# Side-chain replacements in an antibody against a Fis family regulator

The surface under this antibody Fv was mostly helical, with a hydrophobic patch beside a run of glutamates and loops on either side. It belonged to a bacterial Fis family transcriptional regulator. All structures and effects on binding described here came from calculation rather than experiment.

Target sequence: MEGKKMKKNKHTGSNFHDFLKEEGMIEEVQAMATKKILIMELLEAMEEMQINKSQMAKEMHTSRSVVNNLLDDKNATLKLITLQKAANILGRKLVIKLT

Starting design: VH: QVQLQQSDAELVKPGASVKISCKASGYDFTSQFMHWAKQKPEQGLEWIGYIYPKLDIAKYNEKFKGKATLTADKSSSTAYMQLNSLTSEDSAVYFCKRPNKQHWGQGTTLTVSS VL: DIQMTQSPASLSVSVGETVTITCRASENINNMLAWYQQKQGKSPQLLVYAASKLSDGVPSRFSGSGSGTQYSLKINSLQSEDFGSYYCQHFGSYPRTFGGGTRLEIK

Folding the sequences together gives this model.
């Protein structure tokens, strides 16, 4: 299980550029981890319904390329509307919380 | 044609570990789940878990966490299940299966003998 | 975990008869259910998926039905090659669980 990296600062002075780099890297890692979870949820639902990528594209009225991008674990970006369409096809409720 | 070829039957002593293989052919192994199941006559069929080779992600039935470890070698299209700390309760036939059209391997018989 | 209660556990019937095997899920599985046939010494083979859809190559004397928590497999005009064990499995959540099985013996 991968845990969030904790860093203890030895200096109290401002190191604004290093802080921004660390924050940016943390955010990208968190986004990719979140998308990986979403990819697995989508793949599990597709298995349950026995729907492959081609059928997903057909049901979503979109291209195979759009479905491939949705399931791409190397690209942290995705469109919310695309995710919502996939959830509808798979009979899943999309719920997003900031805790 | 899709084939799932499992490794040969194993006879092992209690406390040992064993690694059962499932070689896949005829489809895109890396982008499909590989599931594993255990069958004993008196207990029927039990789902052990899956491996998704592309992302190297496994999910386990809680009953088998710590007992089973699921892995995959994408270059050889082979899924593996390692079973640890074997006891007579682990004696069973083990199957791999793919979800699309529910193709099953031929089964691997494991006998744990004291 | 979703429990699958399969009945009967065994059944002895004659060729030509009609049999029905049932599975009850402990909660709604939304037709995410498969039926398998297993001959002795062989791996299971898919008969029905999505509760009612017949797998390719399966004879039409097999049919699946049901919804919610109750599902059935029906075999019309039983043939001698139909003996063996039958299992249901749900796909409604993880873990995937199986029914306890039905041993069908031809008399």
């Amino acid at each position: 299980m991968e845990g969030k990296k904790m860093k203890k600062n030895k200096h109290t002075g401002s190191n604004f550029h290093d802080f921004l780099k660390e924050e940016g890297m943390i955010e990208e890692v968190q986004a990719m981890a979140t998308k990986k979870i979403l990819i697995m949820e989508l793949l599990e639902a597709m298995e349950e319904m026995q729907i492959n990528k081609s059928q997903m594209a057909k049901e979503m009225h979109t291209s195979r390329s759009v479905v491939n991008n949705l399931l791409d674990d190397k690209n942290a970006t995705l469109k919310l509307i695309t995710l919502q369409k996939a959830a509808n096809i798979l009979g899943r409720k999309l719920v997003i919380k900031l805790t | 044609q899709v084939q799932l070829q499992q490794s040969d039957a194993e006879l092992v002593k209690p406390g040992a570990s064993v690694k059962i293989s499932c070689k896949a052919s005829g489809y895109d192994f890396t982008s499909q789940f590989m599931h594993w199941a255990k069958q004993k006559p008196e207990q029927g069929l039990e789902w052990i878990g899956y491996i998704y080779p592309k992302l190297d992600i496994a999910k386990y039935n809680e009953k088998f966490k710590g007992k089973a470890t699921l892995t995959a070698d994408k270059s050889s299209s082979t899924a593996y299940m390692q079973l640890n700390s074997l006891t007579s309760e682990d004696s069973a036939v083990y199957f791999c299966k793919r979800p699309n059209k529910q193709h099953w391997g031929q089964g691997t018989t494991l006998t744990v003998s004291s | 975990d979703i429990q699958m209660t399969q009945s009967p556990a065994s059944l002895s019937v004659s060729v030509g008869e009609t049999v029905t095997i049932t599975c009850r899920a402990s909660e709604n599985i939304n037709n995410m259910l498969a039926w398998y046939q297993q001959k002795q010494g062989k791996s299971p083979q898919l008969l029905v998926y999505a509760a009612s859809k017949l797998s390719d190559g399966v004879p039409s004397r097999f049919s699946g039905s049901g919804s919610g928590t109750q599902y059935s497999l029906k075999i019309n005009s039983l043939q001698s090659e139909d003996f063996g064990s039958y299992y249901c499995q749900h796909f409604g959540s993880y873990p995937r669980t199986f029914g306890g099985g039905t041993r069908l013996e031809i008399k």

Numbering is sequential along each chain, not by an antibody scheme. Binder residues are marked HC (heavy chain) or LC (light chain), and unmarked residues are the target's. Each round was built on and compared with the parent sequence, the best design up to that point.

## Round 1: HC P99F

HC P99F, in CDR-H3, scored level with the parent sequence and was not kept. Proline had packed against E47, and the larger phenylalanine also reached Q50, with no computed benefit.

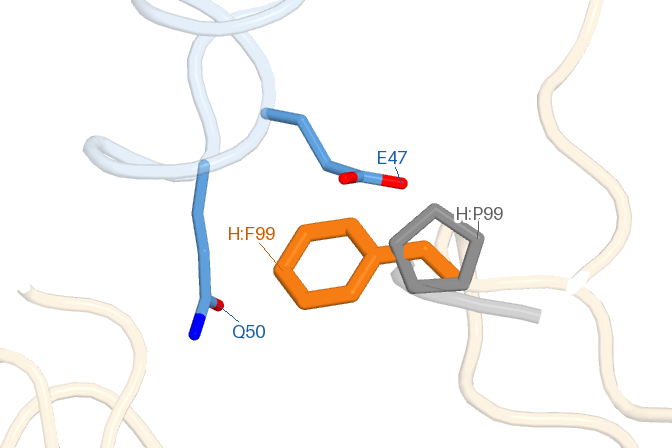
HC P99F is shown with target E47 and Q50, with the old side chain gray, the new one orange and target residues blue. Here and below, any dashes link polar atoms that lie close in one sampled model; the text counts only contacts that most of the models share.

## Round 2: HC K59F, LC Y49P and LC R96P

Together, HC K59F, LC Y49P and LC R96P ranked lower. HC K59 had formed a salt bridge with E44, LC R96 had paired with E47 and E48, and framework residue LC Y49 had rested against Q50. The variant could not be placed reliably on the target. Losing positive charges opposite glutamates was a plausible cause, though no replacement was isolated.

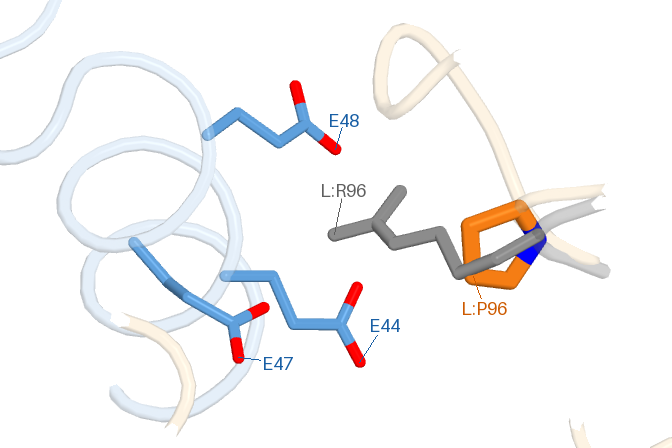
LC R96P is shown with target E44, E47 and E48, with the variant laid onto the earlier design's pose.

## Round 3: HC F33L

The CDR-H1 replacement HC F33L was computed to be unfavorable. Phenylalanine had lain across M40, L43, E44 and E47, whereas the leucine variant had no dependable binding geometry. The smaller side chain may have filled this surface too poorly in this parent sequence.

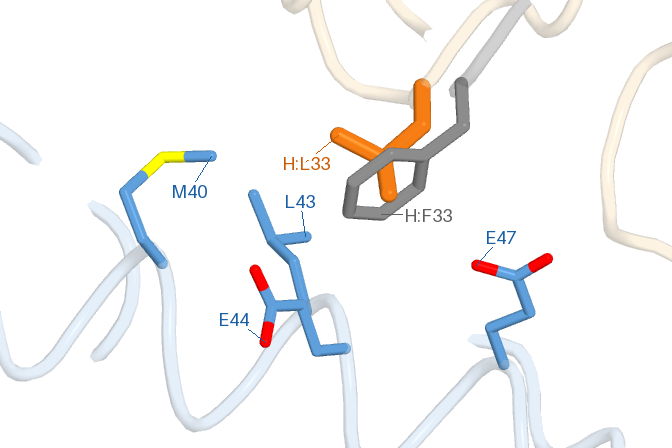
HC F33L is shown with target M40, L43, E44 and E47.

## Round 4: LC M32R

LC M32R, in CDR-L1, was predicted to strengthen binding and was carried forward. Methionine had only grazed E48 and M49. Arginine packed along E48 and formed a salt bridge with it, and LC F91 also gained contact with that glutamate. The charge pairing probably outweighed the arginine's proximity to the positive R92.

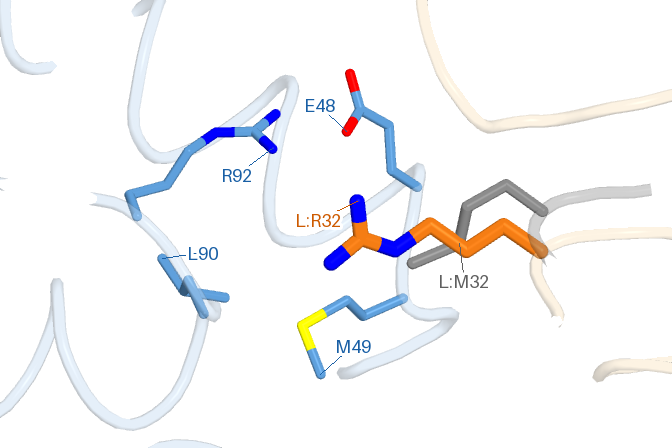
LC M32R is shown with target E48, M49, L90 and R92.

## Round 5: HC N100D

HC N100D scored above the parent sequence and joined it. The CDR-H3 asparagine had scarcely met Q50, but aspartate packed against N52 and hydrogen-bonded to it. A carboxylate is a good acceptor for an amide NH, which may explain the gain. LC R32 also no longer lay close to R92.

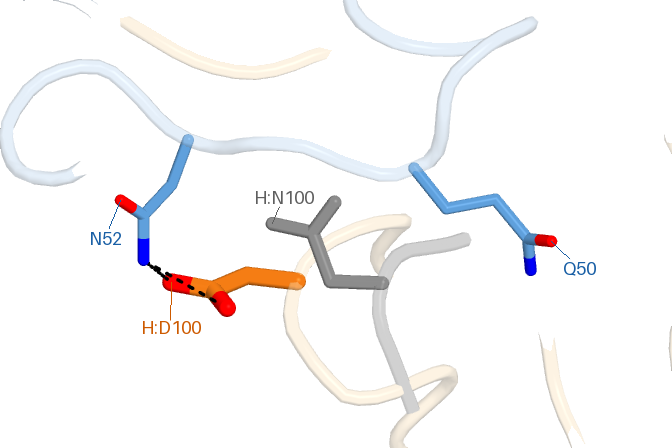
HC N100D is shown with target Q50 and N52.

## Round 6: HC F33L, HC K54G and HC K101E

The combination of HC F33L, HC K54G and HC K101E ranked higher, and all three were retained. HC L33 kept the packing on L43 and E44 but not on M40 or E47. In CDR-H2, HC G54 traded the lysine's salt bridge with D73 for a backbone hydrogen bond to K36. HC E101 brushed N52, where lysine had made no lasting contact.

Nearby, HC T30 gained a hydrogen bond to D73, and HC D28 paired with K74 while approaching the like-charged D72. No single replacement could be credited, but the leucine that scored lower alone was accommodated in this setting.

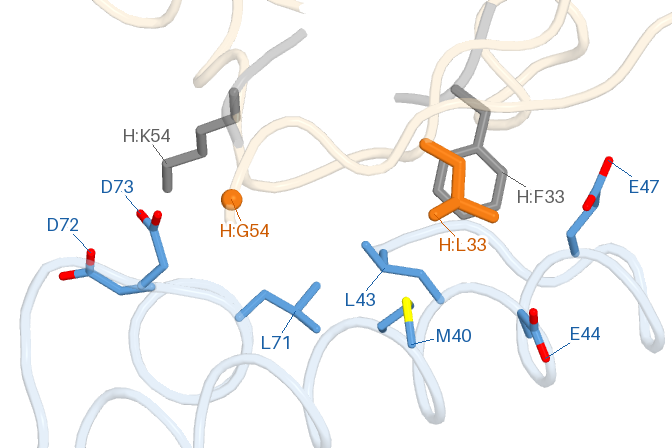
HC F33L and HC K54G are shown with target M40, L43, E44, E47 and D73.

## Round 7: LC L33H

LC L33H left the ranking essentially unchanged and was not adopted. Both leucine and histidine hydrogen-bonded to Q50 through their backbone in CDR-L1, so this contact seemed indifferent to the side chain.

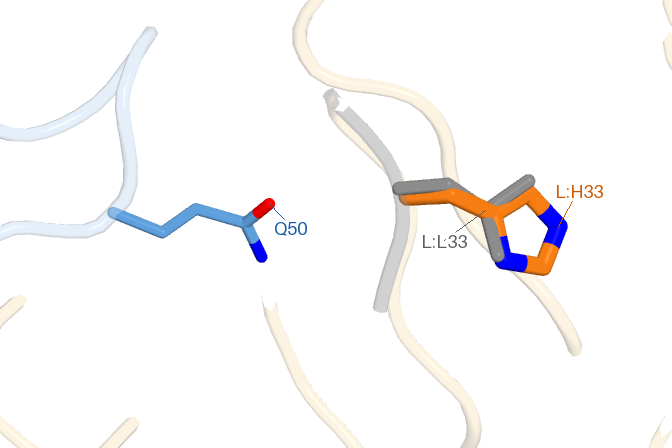
LC L33H is shown with target Q50.

## Round 8: HC P99F

On the current parent sequence, HC P99F was predicted to weaken binding. Phenylalanine again added Q50 to the contact with E47, and HC Y50 and HC L55 gained packing on M40. However, HC D28 lost its salt bridge with K74, and HC T30 lost its bond to D73. The ring may have shifted the antibody at the expense of that loop.

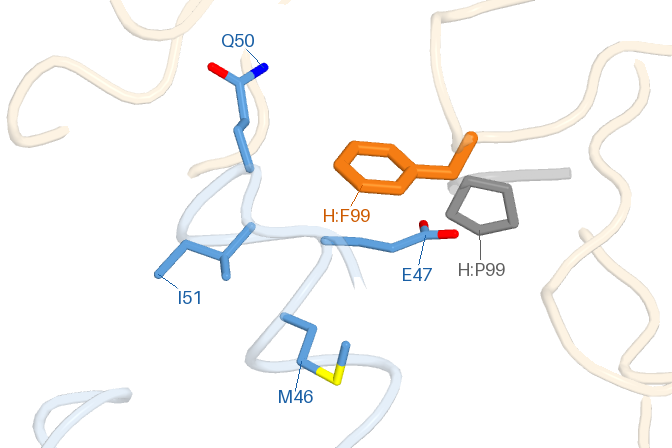
HC P99F is shown with target M46, E47, Q50 and I51.

## Round 9: HC Y50A and HC Y52D

The CDR-H2 pair HC Y50A and HC Y52D scored far below the parent sequence. HC Y50 had packed on and hydrogen-bonded to E44, while HC Y52 had covered K36, I39, M40 and L43. No trustworthy complex emerged for the variant. Alanine could not replace the hydroxyl, and aspartate suits a hydrophobic patch poorly, so either could have contributed.

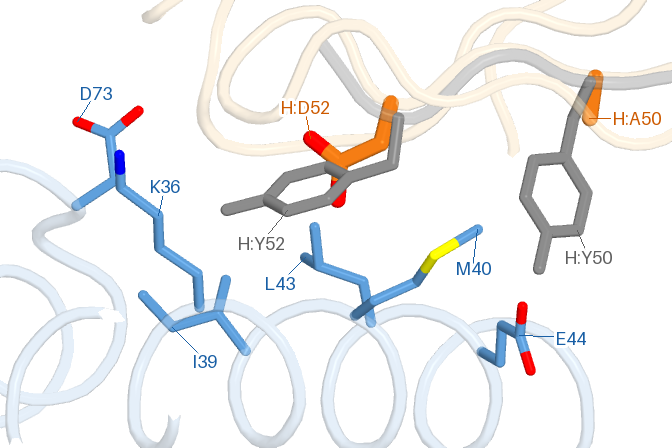
HC Y50A and HC Y52D are shown with target K36, I39, M40, L43 and E44.

## Round 10: HC G54N

HC G54N was computed to be strongly unfavorable. Asparagine gave up glycine's backbone bond to K36 and made only a glancing contact with D73. The links from HC D28 to K74 and HC T30 to D73 also disappeared. Glycine's small size or backbone freedom may have allowed that arrangement.

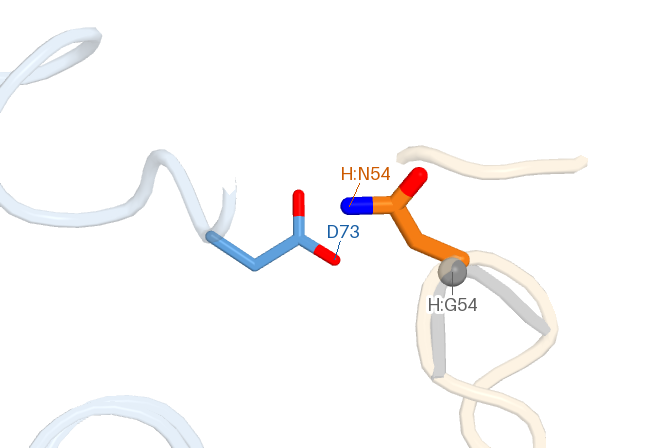
HC G54N is shown with target D73, with the old binder laid onto the new pose.

## Round 11: HC A58P and HC P99F

With HC A58P and HC P99F combined, the design ranked higher and became the parent sequence. Where proline had met only E47, HC F99 now also packed on Q50, I51 and N52. HC D100 bonded to the K53 backbone, and HC L33 reached E47. Against these gains, LC R96 lost its salt bridge with E47, and LC L33 and LC Y49 lost contacts with Q50.

HC P99F alone had scored lower on the same parent sequence, so HC A58P made the difference. Neither residue at HC 58 held a steady target contact, suggesting an indirect effect, perhaps through stiffening CDR-H2.

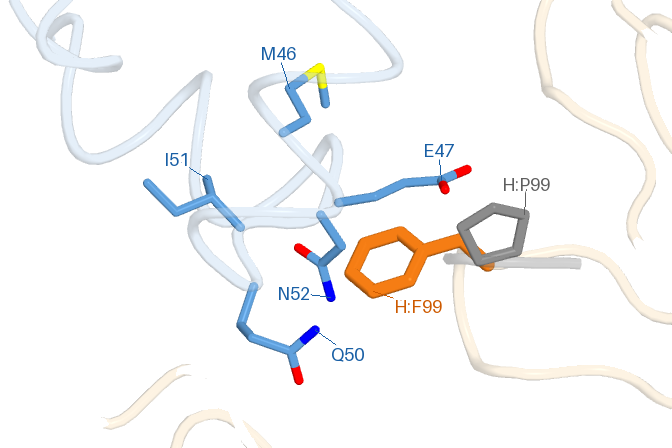
HC P99F is shown with target E47, Q50, I51 and N52.

## Round 12: HC F99H and LC L33T

HC F99H with LC L33T was predicted to weaken binding greatly. Histidine retained E47 but let go of Q50, I51 and N52. LC T33 made a backbone bond to Q50, which leucine had by then only skimmed, while LC A50 stopped packing there. The smaller, more polar ring at HC 99 was a likely cause, but the replacements were not separated.

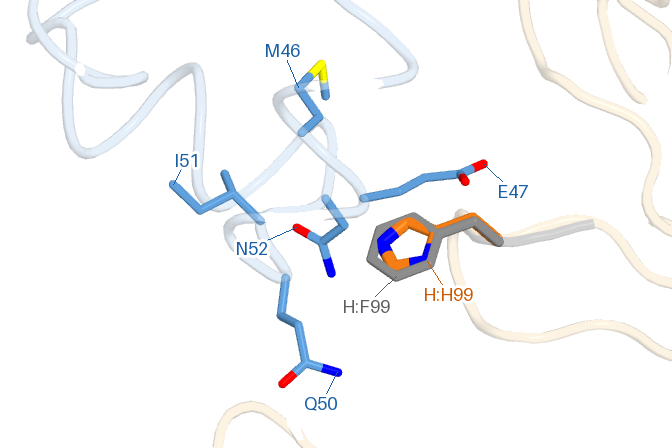
HC F99H is shown with target E47, Q50, I51 and N52.

## Round 13: HC Y52W

HC Y52W ranked much lower. Tryptophan covered K36, I39, M40 and L43 as tyrosine had, and also reached D73, but HC K59 lost its salt bridge with E44. The bulkier ring may have displaced CDR-H2, although the contacts did not fully explain so large a drop.

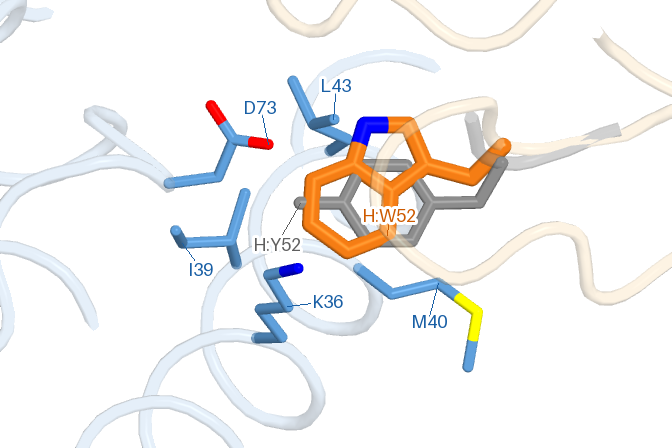
HC Y52W is shown with target K36, I39, M40, L43 and D73.

## Round 14: LC Y49N

LC Y49N scored below the parent sequence. The framework tyrosine had come to pack against Q55 and hydrogen-bond to it. Asparagine, probably too short to do the same, lay against Q50 instead, and LC F91 lost its packing on E47.

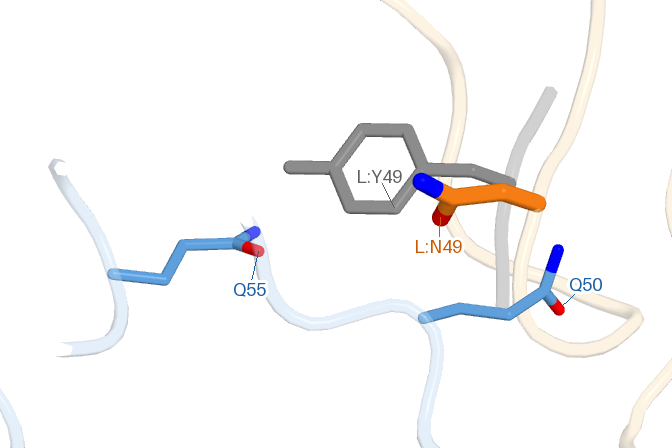
LC Y49N is shown with target Q50 and Q55.

## Round 15: HC H35D

The calculation found HC H35D unfavorable. The CDR-H1 histidine had packed on and hydrogen-bonded to E47, whereas aspartate set a negative charge beside it, probably causing repulsion. LC R96 regained its salt bridge with E47, but HC L33 lost contact there and HC K59 parted from E44.

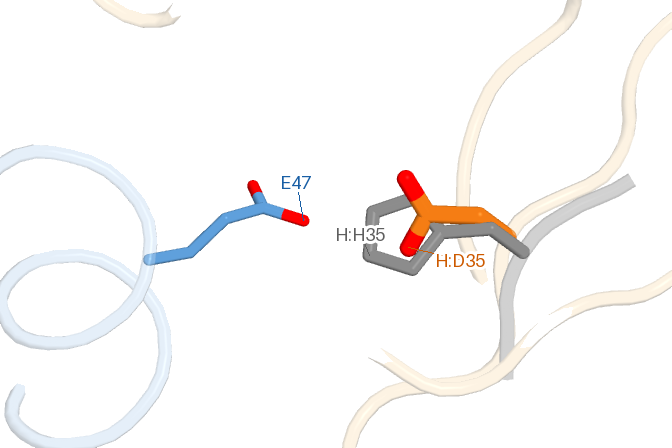
HC H35D is shown with target E47.

## Round 16: HC G54E

HC G54E ranked lower. Glutamate replaced the backbone bond to K36 with a salt bridge, but also lay near the negative D73. HC Y52 lost packing on K36, and HC T30 on D73. As with asparagine, a side chain here appeared to disturb neighboring contacts.

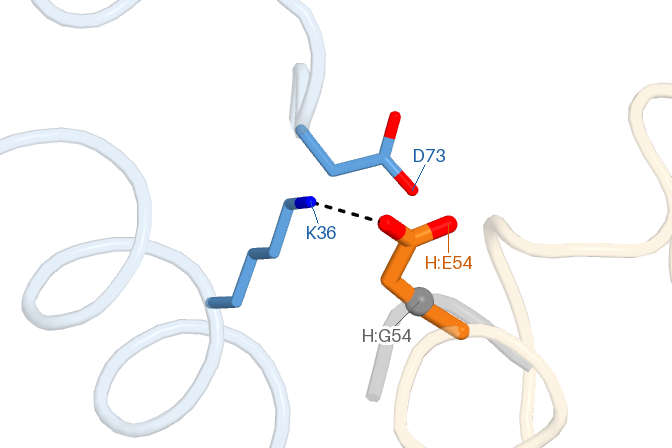
HC G54E is shown with target K36 and D73.

## What the target wants from a binder

The best design came from round 11 and scored far above the start, with a confidently predicted interface. It carried HC F33L, HC K54G, HC A58P, HC N100D, HC P99F, HC K101E and LC M32R.

Final design: VH: QVQLQQSDAELVKPGASVKISCKASGYDFTSQLMHWAKQKPEQGLEWIGYIYPGLDIPKYNEKFKGKATLTADKSSSTAYMQLNSLTSEDSAVYFCKRFDEQHWGQGTTLTVSS VL: DIQMTQSPASLSVSVGETVTITCRASENINNRLAWYQQKQGKSPQLLVYAASKLSDGVPSRFSGSGSGTQYSLKINSLQSEDFGSYYCQHFGSYPRTFGGGTRLEIK

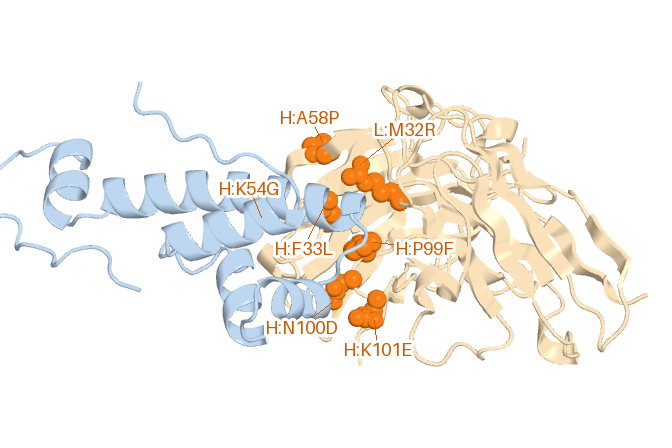
The whole final complex is shown with the target pale blue, the binder pale orange and the changed side chains as orange spheres.

The predictions favored meeting the target's glutamates with positive charges and hydrogen-bond donors: LC R32 at E48, HC H35 at E47, and HC Y50 and HC K59 at E44. They favored tyrosine at HC 52 over the I39, M40 and L43 patch, with glycine at HC 54 letting the backbone reach K36. Along the stretch from Q50 to Q55, they favored aspartate at HC 100, tyrosine at LC 49 and phenylalanine at HC 99, the last only alongside HC P58. Leucine at HC 33 likewise depended on its accompanying replacements.

The changes to avoid, by these predictions, were a negative charge beside E47, asparagine or glutamate at HC 54, tryptophan at HC 52, a short side chain at LC 49 and removal of both CDR-H2 tyrosines.